Student: The target is the anti-sigma factor antagonist from Amycolatopsis.

Target sequence: MYAQIEPIGGYSVATALSSSSASLNVSLSRPAQGAIVVHVAGEVDAATAPDLAAALGPIWSSRPARVVLDLSGVSFLGTAGLSELLFAAERAELEQVTLRLVGPHCVRRALRAAGLTDRLPLSADLGEALER

Starting minibinder: SREERRERYERRRRRRRRFFAALSEFERELYEVETEEEIEEIAERIVAAEPDNPEARFLARLMRRFAREEEGSVREKVDSFMRWFFRLLMRRA

Tutor: The structures and binding outcomes we discuss all come from computation, and none has been measured.

Student: The first mutant combines E10Q, A21D, S24E and Y31F. Binder Y31 rests against target F76 and R109, E10 grazes target R91, S24 grazes target A46, and A21 has no stable partner. What happens?

Tutor: Computed binding goes down, so the starting design remains the incumbent, our best so far. The mutant has no reliable placement on the target, and no single replacement can be blamed.

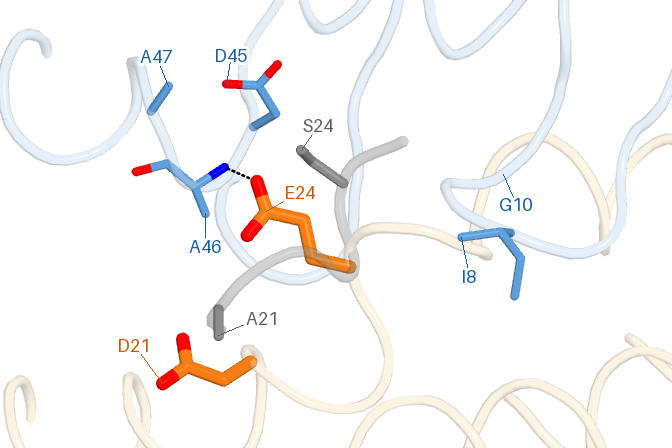
Binder replacements S24E and A21D near target D45, A46 and A47, with old side chains gray, new ones orange and target residues blue, as in all close-ups. Each close-up shows one of several predicted models, with close polar atoms joined by dashes; a bond that most other predictions lack is treated as absent in the text.

Student: What about E29A? Binder E29 makes no lasting contact with the target.

Tutor: Predicted binding is about the same, and the incumbent stays. The glutamate seems dispensable, although this mutant's pose is uncertain.

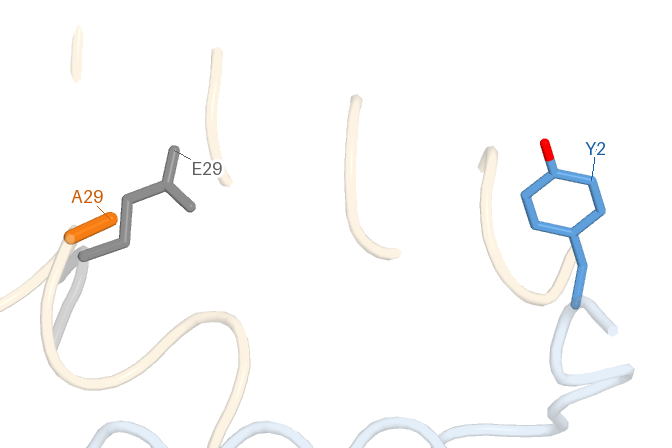
Binder replacement E29A, with target Y2.

Student: Binder R16 lies against target F87. How does R16M fare?

Tutor: Computed binding hardly moves, so it is not kept. Methionine also touches F87, suggesting that a long nonpolar chain serves for that contact. The pose shifts, and binder contacts with target R109 and A113 fall away.

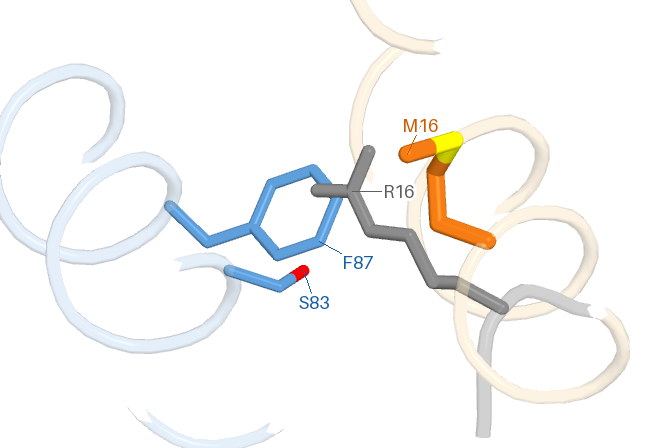
Binder replacement R16M, with target S83 and F87.

Student: Binder Y9 touches target F87, E90 and R91 and hydrogen-bonds to the F87 backbone. What does Y9I do?

Tutor: It is predicted to bind more tightly and becomes the incumbent. Isoleucine gives up the hydrogen bond but keeps all three neighbors, and in the shifted pose binder R6 settles against target R91. A compact hydrophobic side chain probably lets the helices fit together better than the ring does.

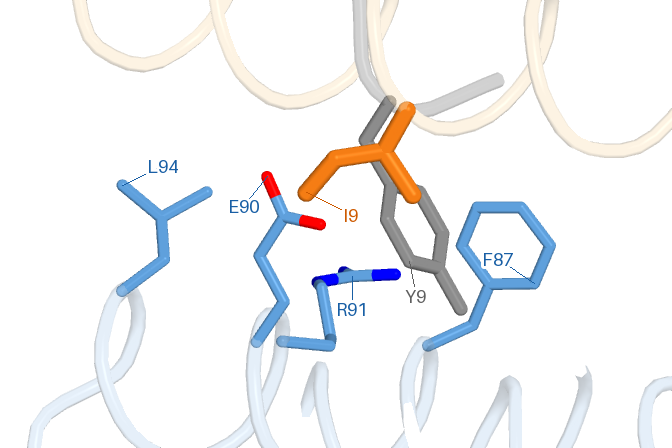
Binder replacement Y9I beside target F87, E90 and R91, with the old binder overlaid on the new pose.

Student: And F19L? Binder F19 has no regular partner on the target.

Tutor: Predicted binding is much weaker, with no trustworthy pose, and the replacement is dropped. The contacts don't explain this. The ring may support the binder's own fold.

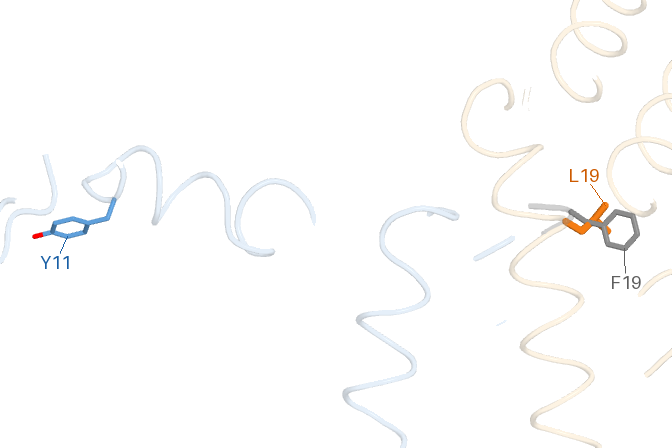
Binder replacement F19L, with target Y11.

Student: Next come R13K, F20I, L23I and R83L. Binder R13 touches target A53 and F87 and forms a salt bridge with E84. Binder F20 covers target T79, A80 and S83, binder R83 meets target A114, and L23 has no steady contact.

Tutor: The set is computed to be unfavorable and is discarded. K13 keeps only F87, I20 keeps only A80, and L83 still meets A114. The lost salt bridge and thinner packing could both matter, but their effects can't be separated.

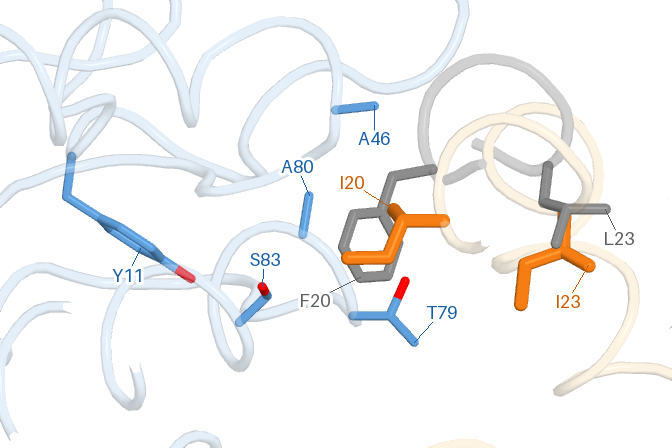
Binder replacements F20I and L23I, with target A46, T79, A80 and S83.

Student: What about I9Y with L23F, I39L and S73D? Of these binder residues, only I9 engages the target, at F87, E90 and R91.

Tutor: Computed binding goes down, and the incumbent holds. Tyrosine regains its backbone hydrogen bond, while binder R6 loses its packing against target R91. That agrees with the earlier preference for isoleucine, though the other replacements may contribute.

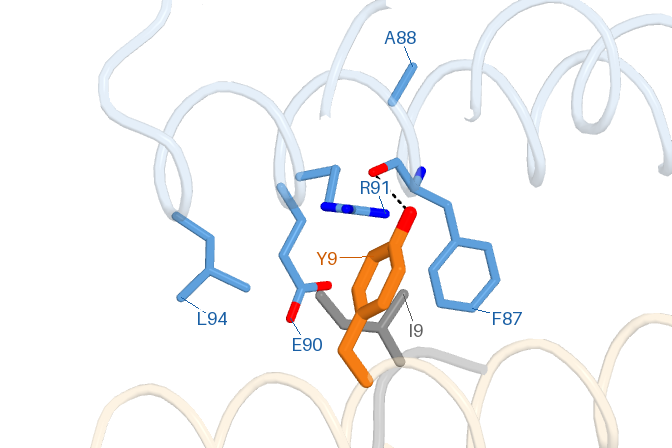
Binder replacement I9Y, with target F87, E90 and R91.

Student: Now take R5Q, R18S, E27R and E55N. Binder E27 lies along target F76, G78 and T79, hydrogen-bonding to T79's side chain and backbone. Binder R5 touches target L94, while R18 and E55 have no stable partners.

Tutor: This mutant is predicted to bind far more weakly, lacks a convincing pose and is set aside. E27R is a plausible suspect, since arginine cannot accept hydrogen bonds as a carboxylate does, but it is not tested alone.

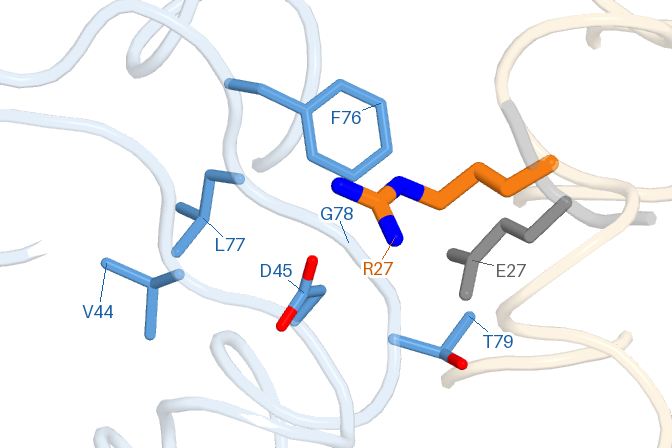
Binder replacement E27R, with target F76, G78 and T79.

Student: How about R12Y, F19S, R28N and D52S? Binder R12 touches target F87 and pairs with E90. Binder R28 forms salt bridges with target E43 and D45 and leans on F76. F19 and D52 make no lasting target contact.

Tutor: Computed binding drops sharply, with no dependable pose, so none is kept. Removing positive charges that face acidic residues could be costly, but the mutant also alters binder F19, already sensitive by itself.

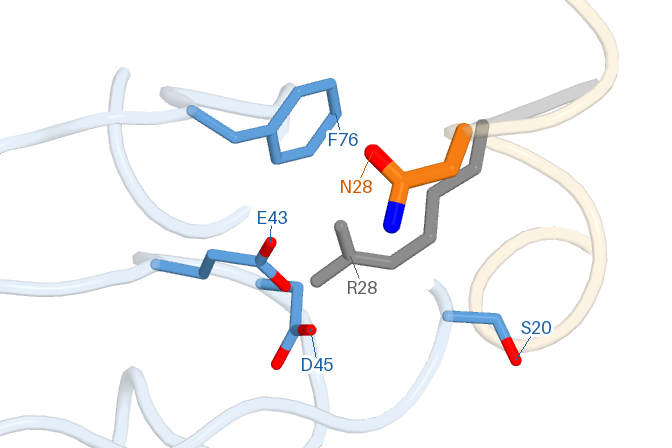
Binder replacement R28N, with target E43, D45 and F76.

Student: Another mutant has R6T, F19S, E27G and N53Y. Binder R6 pairs with target E95, touches R91 and L94, and sits near the like charges of R63 and R91. Binder E27 holds target T79, while F19 and N53 have no regular contacts.

Tutor: These are expected to hurt badly and are rejected. The pose is again unresolved. Glycine lacks E27's hydrogen-bonding side chain and tends to loosen helices, and threonine cannot form R6's salt bridge, though losing F19 might be enough.

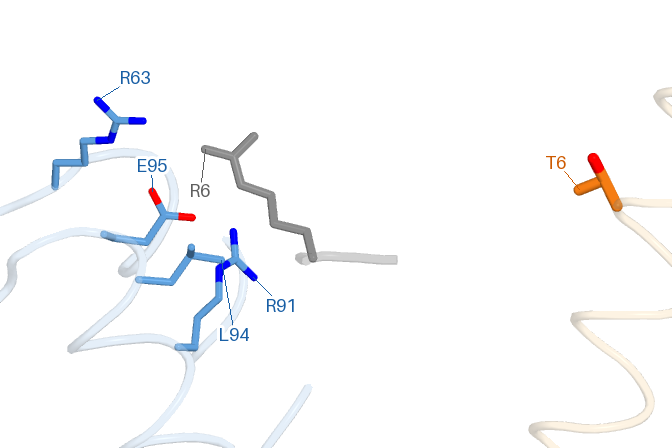
Binder replacement R6T, with target R63, R91, L94 and E95.

Student: Binder R83 rests on target A114. What does R83M do?

Tutor: Predicted binding is essentially unchanged, and the incumbent stays. Methionine touches both target A113 and A114, so this spot apparently needs no charge.

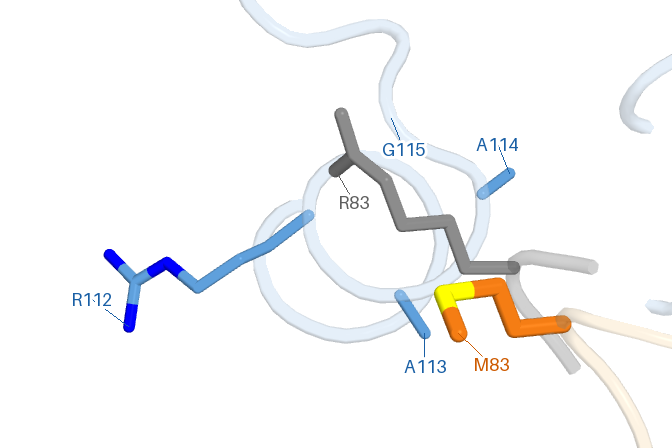
Binder replacement R83M, with target A113 and A114.

Student: And F20T, where the binder's ring covers target T79, A80 and S83?

Tutor: Computed binding goes up a great deal, making this the incumbent. Threonine keeps T79 and A80, and the pose shifts. Binder R16 now reaches target S83, E10 reaches F87, and I9 reaches L94, while a few other contacts lapse. A small side chain probably lets the binder's first helix settle better. The bulkier, nonpolar isoleucine appeared here only in a combination, so size and polarity are hard to disentangle.

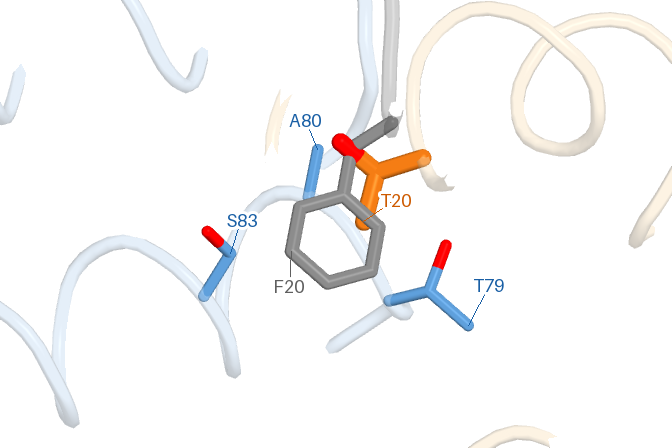
Binder replacement F20T beside target T79, A80 and S83, with the old binder overlaid on the new pose.

Student: Binder M90 touches target L86, L116 and R119. How does M90L compare?

Tutor: The two are predicted to bind about equally, so methionine stays. Leucine loses R119 but keeps both target leucines, which suggests either side chain suits this hydrophobic patch.

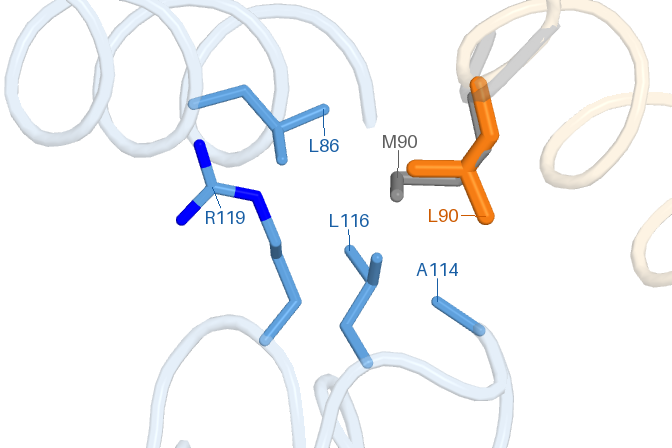
Binder replacement M90L, with target L86, L116 and R119.

Student: What about R17M, given binder R17's salt bridge with target E84?

Tutor: Computed binding stays level, and it is not adopted. Methionine finds no steady partner, while binder R16 gains a hydrogen bond to the target S83 backbone. Either the bridge is worth little or that bond compensates.

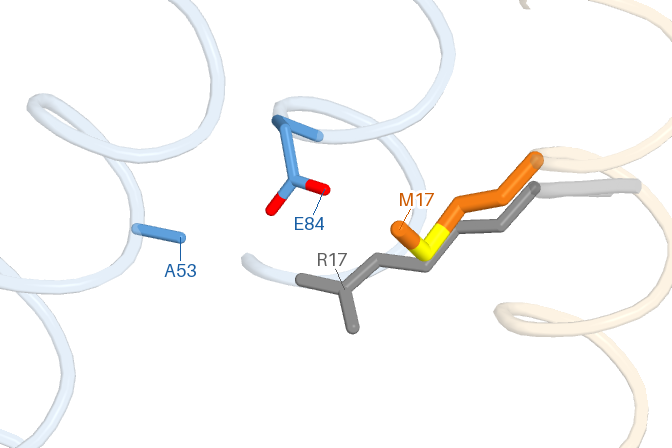
Binder replacement R17M, with target A53 and E84.

Student: Consider R12K, S24G, A67V and M90L together. Binder R12 pairs with target E90, S24 touches target A46, and M90 meets target L86, L116 and R119. A67 has no stable target contact.

Tutor: Predicted binding is stronger, and all four enter the incumbent. K12 keeps the salt bridge, L90 keeps both leucines, and G24 only brushes A46. With a shift in pose, binder R16 hydrogen-bonds to the target S83 backbone, Y31 meets target F76, and I9 trades target L94 for R91. Glycine may let its loop adjust, but no replacement earns individual credit, and M90L alone was neutral.

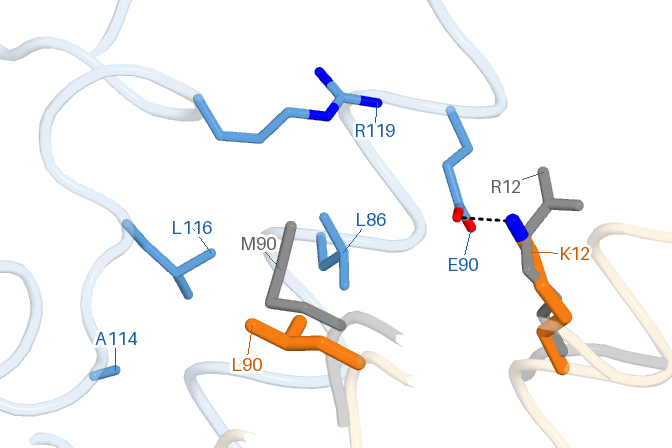
Binder replacements M90L and R12K, with target L86, E90, L116 and R119.

Student: Next are I9F, K12R, R16K and E25A. Binder I9 touches target F87, E90 and R91, and K12 pairs with E90. Binder R16 now hydrogen-bonds to target S83, touches L86 and also pairs with E90. E25 has no lasting partner.

Tutor: The combination is computed to be strongly unfavorable and is dropped. F9 adds target L94 and R12 adds F87, but in the altered pose K16 touches only F87. Losing R16's polar network, or bringing a ring back to position 9, may outweigh the added packing.

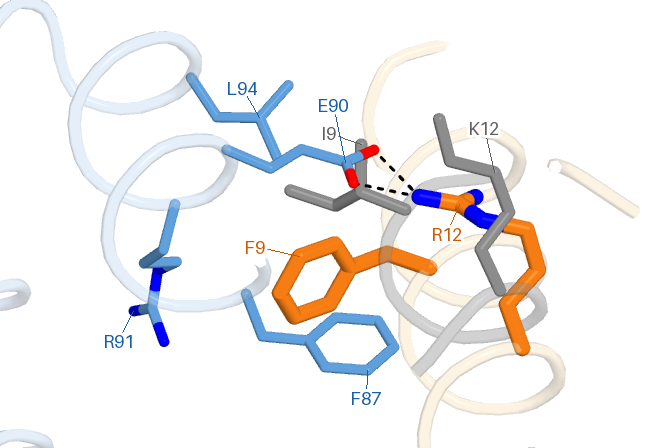
Binder replacements I9F and K12R, with target F87, E90, R91 and L94.

Student: Binder R6 touches target L94 and pairs with E95, but lies near the positive R91. What does R6L do?

Tutor: It is predicted to bind more weakly, so arginine stays. Leucine lies against R91 and L94 but cannot pair with E95, and binder R16 loses its hydrogen bonds to target S83. The salt bridge seems worth more than relief from the nearby like charge.

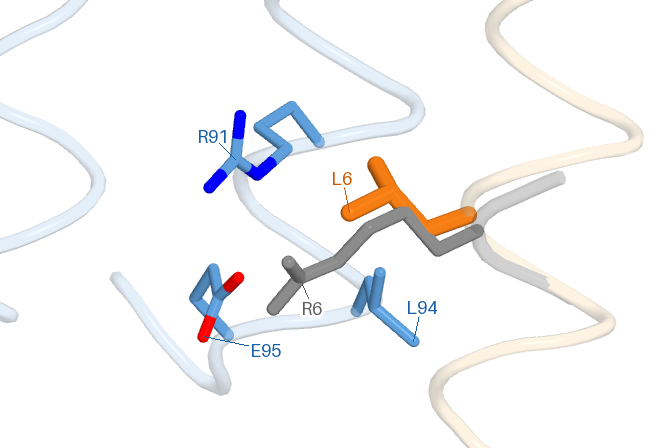
Binder replacement R6L, with target R91, L94 and E95.

Student: How about R5W, I9F, R16Y and E29M? Binder R5 touches target L94, I9 sits against target F87, E90 and R91, and R16 engages target S83, L86 and E90. E29 has no steady contact.

Tutor: Computed binding falls steeply, and the incumbent stands. W5 spreads across target E90, R91 and L94, but the pose moves, F9 loses R91, and Y16 touches only F87. The rings may crowd the helix, and R16's network is gone again, though neither cause is isolated.

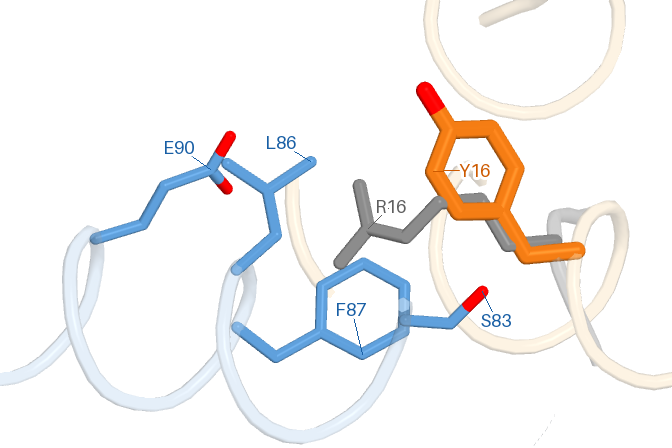
Binder replacement R16Y, with target S83, L86, F87 and E90.

Student: And L59Q? Binder L59 makes no regular contact with the target.

Tutor: Predicted binding is weaker, so leucine is retained. Glutamine makes no contact either, yet binder R16 loses its bond to the target S83 backbone and binder R2 approaches the like-charged target R63. A polar residue may disturb the binder's internal packing, but the contacts don't establish that.

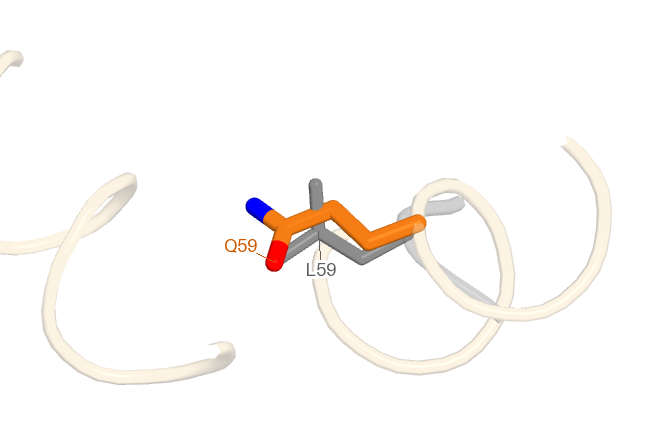
Binder replacement L59Q, with no target residue near enough to draw.

Student: Which design is best overall?

Tutor: The incumbent carrying Y9I, R12K, F20T, S24G, A67V and M90L. It is predicted to bind far more tightly than the start, with a confidently modelled interface.

Final sequence: SREERRERIERKRRRRRRFTAALGEFERELYEVETEEEIEEIAERIVAAEPDNPEARFLARLMRRFVREEEGSVREKVDSFMRWFFRLLLRRA

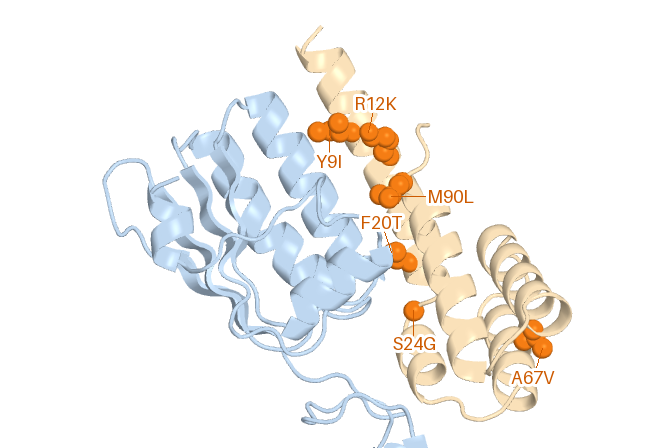
The final complex, with the target pale blue, the binder pale orange and side chains that differ from the start as orange spheres.

Student: So what does this target want from a binder?

Tutor: The predictions favor modest side chains where the binder's first helix meets the target: isoleucine at position 9, against target F87, E90 and R91, and threonine at 20, against target T79 and A80. Around them they favor positive charges, with binder R6 facing target E95, K12 facing E90, R13 facing E84, and R16 reaching both S83 and E90. Support is clearest for R6, while R16 seems to matter once the pose lets it form those bonds.

Binder E27 hydrogen-bonds to target T79, and R28 pairs with target E43 and D45. Both look worth keeping, though they change only in combinations. Binder F85, F86 and L90 provide hydrophobic cover for target T79, L82, L86, A114 and L116, with methionine comparable at 90.

The predictions argue against rings at binder positions 9 and 20, against trading R6's charge for hydrophobic contact, and against assuming that binder F19 and L59 are free to change because they make no steady contact with the target.